The target is a colicin D immunity protein domain-containing protein, with this sequence: MSIDLINLAKSAAKKEITADDFETKFFEGWRLEGESGVLAKDSKNIADCLYVIFDLAERYTSHPDRESYELDERALRAELEKALKNHGFL

The starting binder is a 122-residue nanobody: EVQLVESGGGVVQPGGSLRLSCAASGFTISDYAMYWYRQAAGIERELIASILRLGSIYYVDSVKGRFTISRDNSENTMYLQMNSLRAEDTGLYYCARKNGPGLPSSEQYKYWGQGTLVTVSS

Computed backbone of the complex, before any changes:
């Protein structure tokens, strides 16, 4: 159930895990749920939220020489919180 | 093997338009974040446009409103439509792909094409 990925994003937004830890676990979880068919079974609201979160995770970088579209840890957490609130998970 | 081949560069007058193509082989273009960079003589490569795996598009301010990035998954090709060209747009234009989907940012590097030259002169 892709709610586990939502809960991972909540943990990152709440500073319960590092942004690097979130990035690693989110992409690993996404791959595993895709392979098992779990992602295909998500409700539209869950799927829409996870697409936003996927994009945020893809834009995150721990490197200081970020491109203009990339996010540091503070920006990532703020955007995760916004995405979760917008979809009713916070 | 991953290959990126840019084409469509040329000489154009200010205010003109060009459409660049980035033909990809060895991978499915929609599975990766894809990028356009440019490099003027004596300057570092500058990211100008990106299209991420799920379709989000980002531009630097200097090209926003004039350039459009897109991809055609059936042709496995990314495009850059460049309108209202200016002399400062002159440079070698590269497409790039990150090394793999889902890799941590600390492990990312890019595959590059050979570039296509754009010259904007009167």
């Amino acid at each position: 159930m892709s709610i586990d990925l939502i809960n991972l994003a909540k943990s990152a937004a709440k500073k319960e895990i590092t942004a690097d830890d979130f990035e690693t676990k989110f992409f690993e979880g996404w791959r595993l749920e895709g392979e098992s068919g779990v992602l295909a079974k998500d409700s539209k609201n869950i799927a829409d939220c996870l697409y936003v979160i996927f994009d945020l995770a893809e834009r995150y970088t721990s490197h200081p020489d970020r491109e203009s579209y990339e996010l540091d840890e503070r920006a990532l957490r703020a955007e995760l919180e916004k995405a979760l609130k917008n979809h009713g998970f916070l | 093997e991953v290959q990126l081949v840019e084409s469509g560069g040329g000489v154009v007058q200010p205010g003109g338009s060009l459409r660049l193509s980035c033909a990809a082989s060895g991978f499915t273009i929609s599975d990766y974040a894809m990028y356009w960079y440019r490099q003027a003589a004596g300057i570092e490569r500058e990211l100008i446009a990106s299209i991420l795996r799920l379709g989000s598009i980002y531009y630097v301010d200097s090209v926003k409103g004039r350039f459009t990035i897109s991809r055609d998954n059936s042709e496995n090709t990314m495009y850059l439509q460049m309108n209202s060209l200016r002399a400062e747009d002159t440079g070698l234009y590269y497409c790039a792909r990150k090394n793999g989907p889902g890799l941590p940012s600390s492990e990312q590097y890019k595959y590059w094409g050979q570039g296509t030259l754009v010259t904007v002169s009167s």

The site combines a helical surface, where the target's Trp30, Tyr51 and Phe54 lie alongside Asp55, Glu58 and Arg59, with a loop carrying His63, Glu67 and Tyr69. The nanobody begins with CDR2 against the helical part, while CDR1, CDR3 and the framework meet the loop. Numbering runs sequentially along each chain, without an antibody scheme.

All structures and binding outcomes here are predictions, untested by experiment. Each variant is made from the best design so far and compared with it, and only improvements are carried forward.

Y58M replaces a CDR2 tyrosine that hydrogen-bonds to the target's Asp55 and rests against Arg59 and Tyr69. The substitution lowers predicted affinity. No reliable pose emerges, perhaps because methionine offers neither the hydroxyl nor the flat ring.

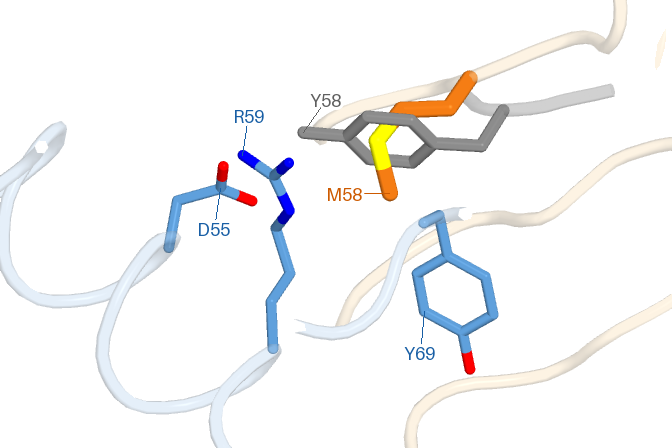
Y58M beside Asp55, Arg59 and Tyr69, with the old side chain gray, the new one orange and target residues blue. Dashes in these pictures mark polar contacts in a single prediction; the text counts only contacts that most of the models share.

R53K changes the CDR2 arginine that lies against target Phe54 and forms a salt bridge and a backbone hydrogen bond with Glu58. The model says it weakens the interface. The binder's placement becomes uncertain, suggesting that positive charge alone cannot replace the broad guanidinium group.

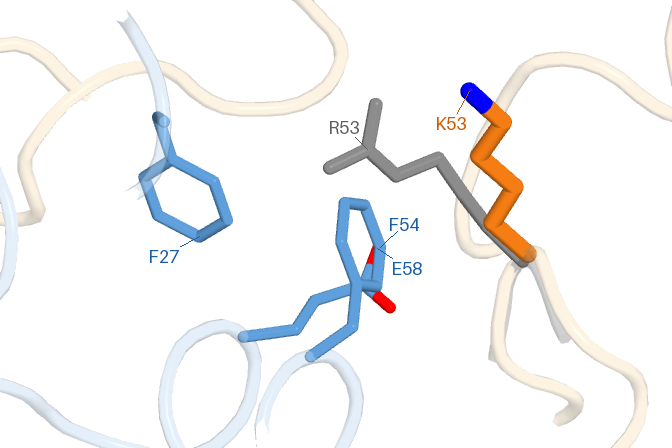
R53K with target Phe27, Phe54 and Glu58.

S50F enlarges a CDR2 serine that just grazes target Tyr69. The computed verdict is destabilizing for binding. There is no dependable pose to inspect, but a phenyl ring may simply not fit here.

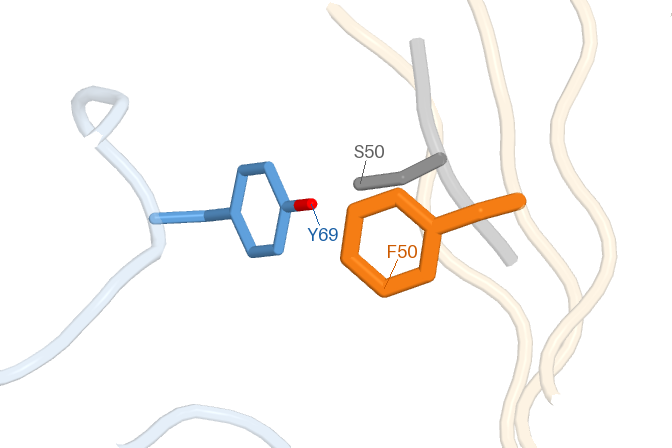
S50F next to target Tyr69.

L54M alters the CDR2 leucine resting on the target's Tyr51 and Phe54. Predicted affinity stays about the same, so leucine remains. Methionine also reaches target Trp30, but that extra touch from a flexible chain apparently adds little.

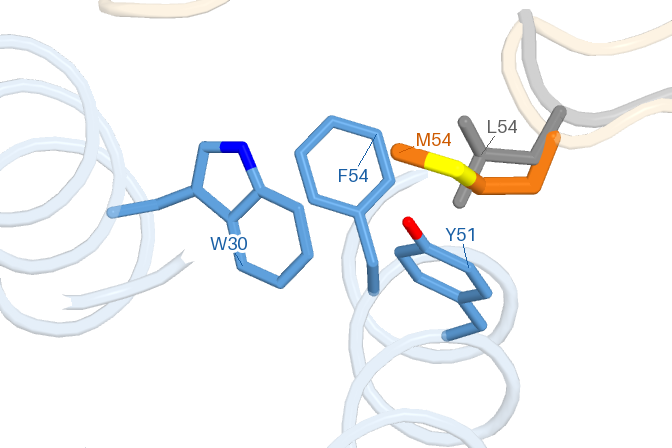
L54M among target Trp30, Tyr51 and Phe54.

L54R puts a charge where that leucine meets the two target rings. In the model, the interface weakens. The complex has no convincing arrangement, plausibly because this aromatic patch prefers a hydrophobic partner.

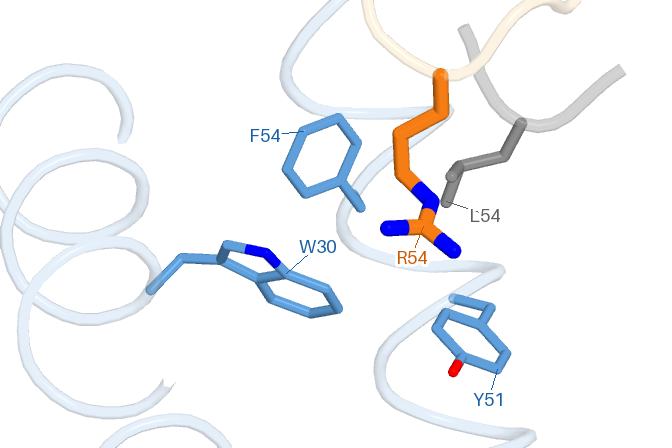
L54R with target Trp30, Tyr51 and Phe54.

L54F offers the same two rings an aromatic neighbour. The predicted verdict is stabilizing, and this becomes the best design so far. The new phenylalanine contacts target Trp30, Tyr51, Phe54 and Asp55, and the binder's backbone at positions 54 to 56 now hydrogen-bonds to Asp55. Binder Arg53 gives up contacts with Glu58, and Leu52 trades Tyr69 for Asp55. Since methionine also reaches Trp30, the gain probably reflects the ring's fit and the reseated loop.

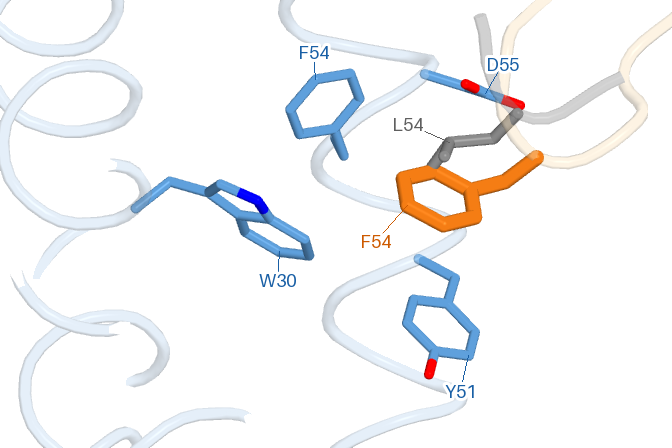
L54F among target Trp30, Tyr51, Phe54 and Asp55.

R53W replaces the binder arginine, which now leans on target Phe54. It lowers modelled affinity. Tryptophan keeps that contact and hydrogen-bonds to target Glu58 and, through its backbone, Asp55, so the contacts do not explain the drop. Losing a positive charge beside two acids may matter.

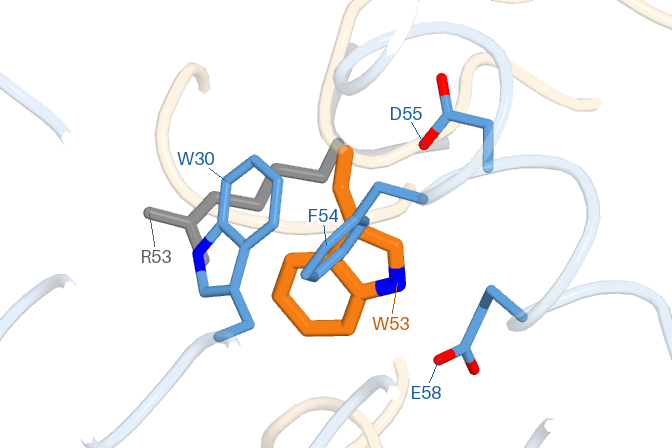
R53W with target Trp30, Phe54, Asp55 and Glu58.

S106A removes the hydroxyl from a CDR3 serine that only brushes target His63. The model says it greatly weakens the interface. No trustworthy pose remains, which so faint a contact cannot explain; the hydroxyl might support the shape of CDR3.

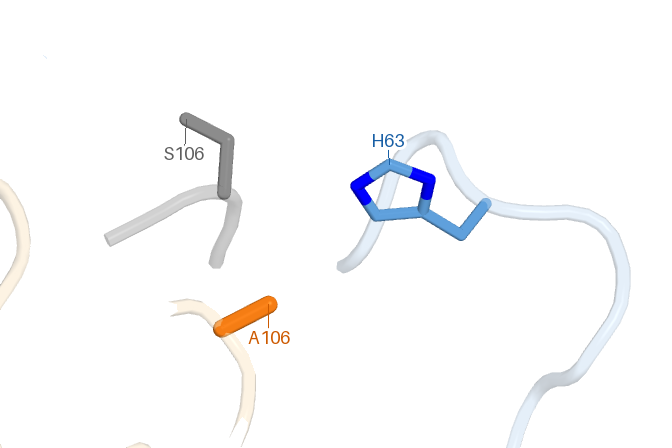
S106A laid onto the earlier design's pose, near target His63.

S56R changes a CDR2 serine that holds target Asp55 through both backbone and side-chain hydrogen bonds. The computed verdict is strongly destabilizing. The binder cannot be placed with confidence, and arginine is probably too bulky for this close approach, despite its complementary charge.

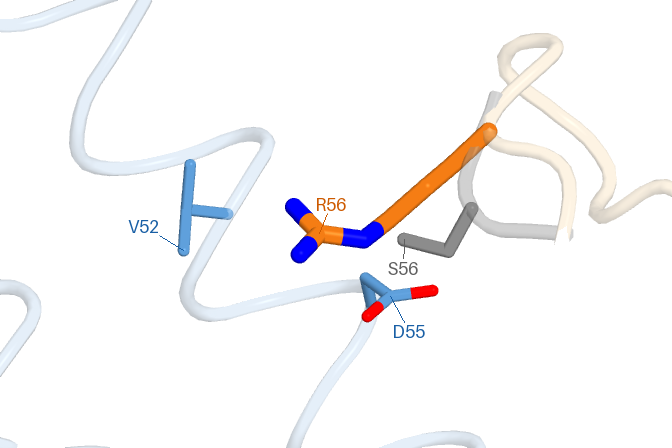
S56R beside target Val52 and Asp55.

P104Y replaces a CDR3 proline in marginal contact with target Glu23. Expected affinity falls. The tyrosine finds no lasting partner, although binder Pro101 picks up target Phe27. Proline's value may lie in restraining the loop.

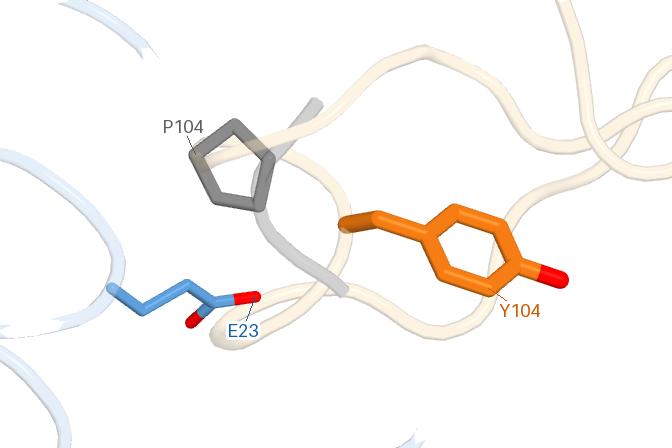
P104Y near target Glu23.

A33N puts an amide on a CDR1 alanine that skims target Glu58. The model reports a much weaker interface. The pose is unresolved, possibly because a larger polar group crowds this spot.

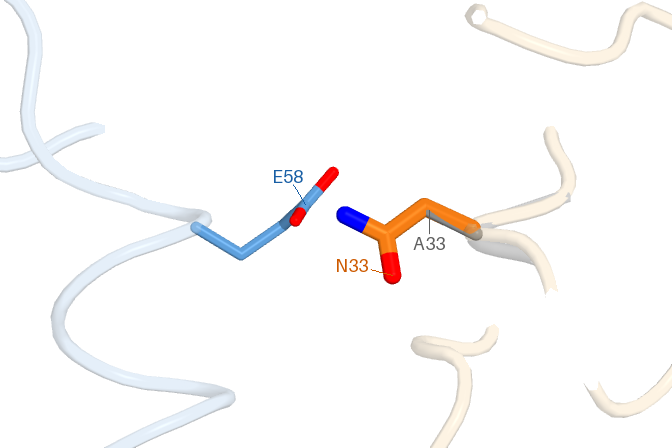
A33N laid onto the earlier design's pose, near target Glu58.

A33Y swaps the same alanine, at the edge of target Glu58, for a ring. The prediction is that it destabilizes binding. Tyrosine lies against target Glu58 and Tyr69, but binder Gly55 loses its backbone hydrogen bond to Asp55, so the added bulk may disturb CDR2.

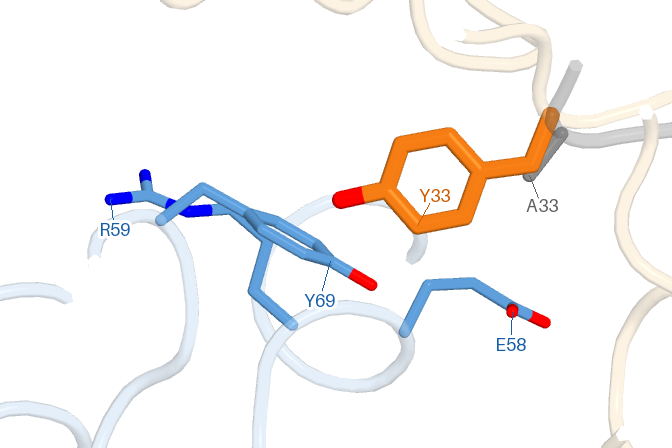
A33Y with target Glu58, Arg59 and Tyr69.

L52Y changes the CDR2 leucine sitting against target Asp55 and Arg59. It raises predicted affinity substantially and joins L54F in the best design so far. Tyrosine keeps both contacts and adds Glu58. Binder Tyr58 gains a hydrogen bond to the backbone of target Ser68, and binder Lys110 gains one to Tyr69 as Tyr35 loses its own. The broader ring likely covers the helix better while adjusting the fit against the loop.

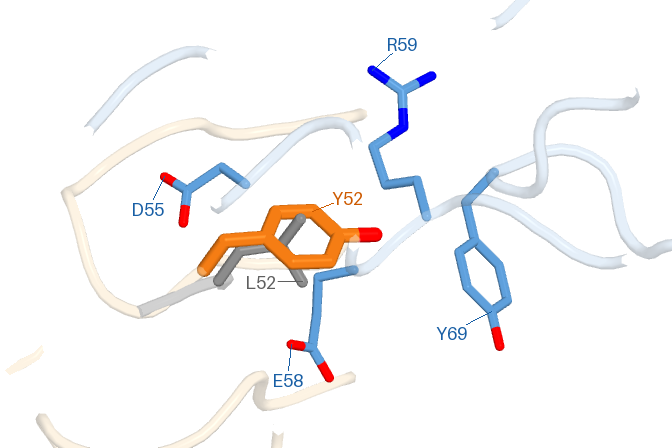
L52Y with target Asp55, Glu58, Arg59 and Tyr69.

S50P replaces the binder serine lightly touching target Tyr69. According to the model, it weakens the interface. Binder Pro50 and Tyr52 both settle against Tyr69 and Tyr58 engages Arg59, but the hydrogen bonds from Tyr37 to target Glu67 and from Tyr58 to Ser68 disappear. As with phenylalanine, the position seems intolerant of a different shape.

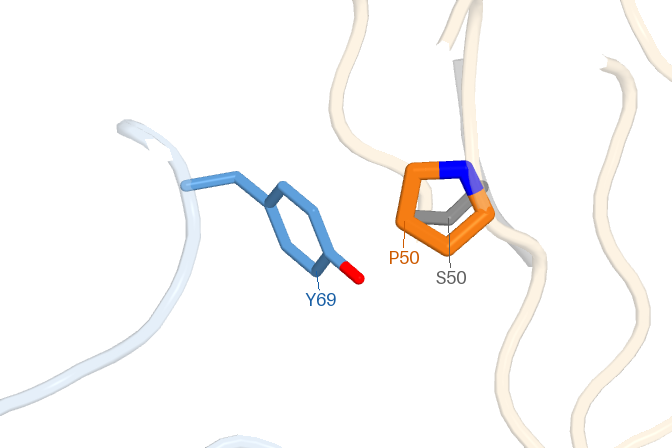
S50P next to target Tyr69.

K110R alters the CDR3 lysine that forms a salt bridge with target Glu67 and a hydrogen bond with Tyr69. The modelled verdict is strongly destabilizing. Arginine preserves both interactions, yet binder Lys98 loses its salt bridge to target Glu58. That indirect loss may contribute, though it hardly accounts for so large a drop with certainty.

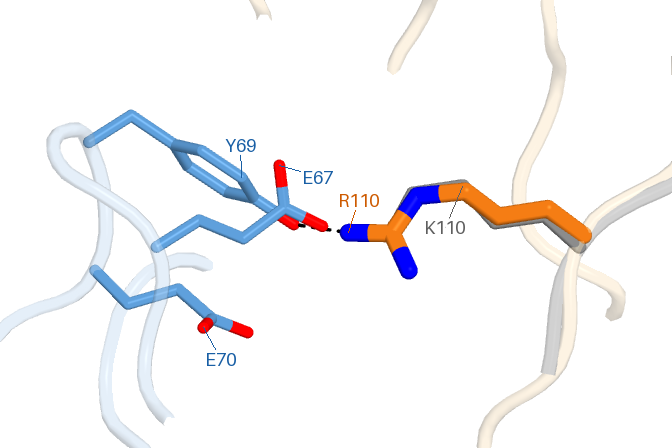
K110R with target Glu67, Tyr69 and Glu70.

Y35V shortens the CDR1 tyrosine lying against target Tyr69. It sharply lowers predicted affinity. Valine scarcely reaches Tyr69 and the pose shifts, creating some contacts elsewhere but breaking hydrogen bonds from binder Arg53 to Asp55 and Tyr58 to Ser68. The ring probably helps set the binder's orientation.

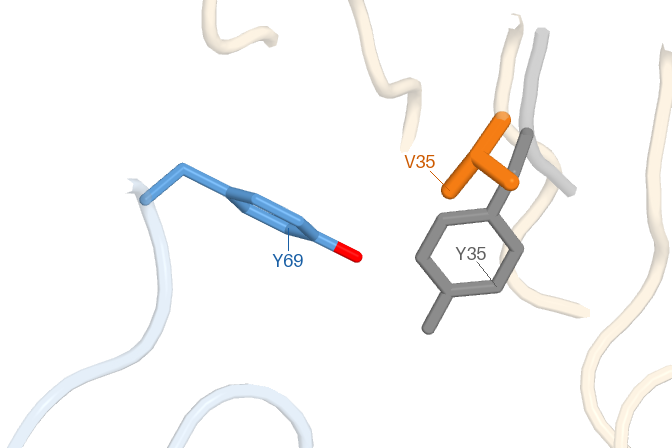
Y35V beside target Tyr69.

Y35N exchanges that same partner of target Tyr69 for a small polar residue. The model says the interface weakens greatly. Asparagine also falls short, and despite new contacts from binder Tyr52 and Ser105, Lys98 and Lys110 lose their salt bridges. Together, the two variants suggest a need for the ring's reach.

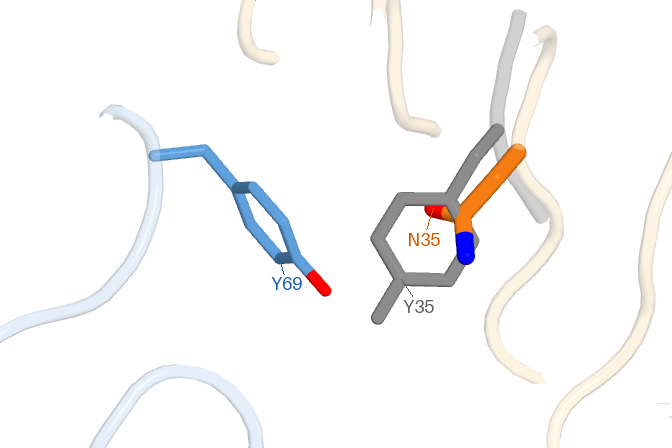
Y35N beside target Tyr69.

F54L returns leucine to the binder position contacting target Trp30, Tyr51, Phe54 and Asp55. The computed verdict is severely destabilizing. No credible pose survives, implying that the aromatic anchor is still needed with binder Tyr52 present.

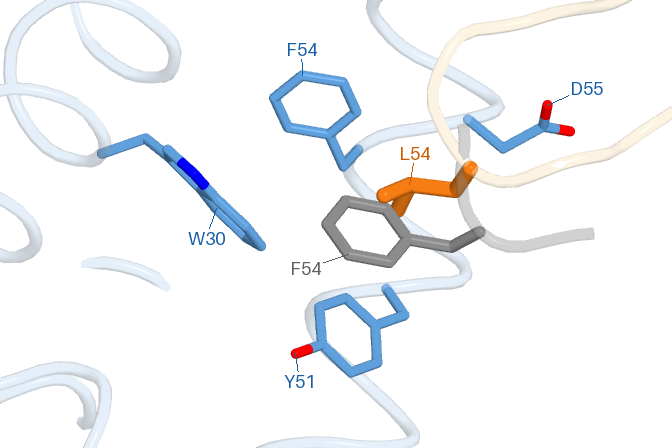
F54L among target Trp30, Tyr51, Phe54 and Asp55.

The best design overall is L52Y+L54F, which has a confidently modelled interface and is predicted to bind far better than the start: EVQLVESGGGVVQPGGSLRLSCAASGFTISDYAMYWYRQAAGIERELIASIYRFGSIYYVDSVKGRFTISRDNSENTMYLQMNSLRAEDTGLYYCARKNGPGLPSSEQYKYWGQGTLVTVSS

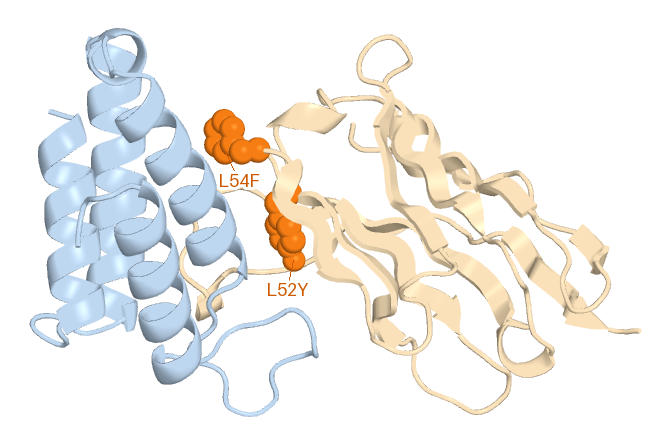
The final complex, with the target pale blue, the binder pale orange and the side chains of L52Y+L54F as orange spheres.

For this target, the predictions favor an aromatic CDR2 against the helical surface: phenylalanine at binder position 54 for the target's Trp30, Tyr51 and Phe54, and tyrosine at 52 across Asp55, Glu58 and Arg59. They favor keeping the binder's Arg53 and its small Gly55 and Ser56, in a stretch whose backbone hydrogen-bonds to target Asp55. At the target's loop, binder Tyr35 and Tyr58 supply rings for Tyr69, and Tyr37 hydrogen-bonds to Glu67. Binder Lys98 and Lys110 pair with target Glu58 and Glu67, respectively.

The predictions argue against charge at binder position 54, added bulk at 33, 50 or 56, and small side chains at 35. They also favor leaving Pro104 and Ser106 alone, little as these touch the target, and they warn against treating lysine and arginine as interchangeable at 53 or 110.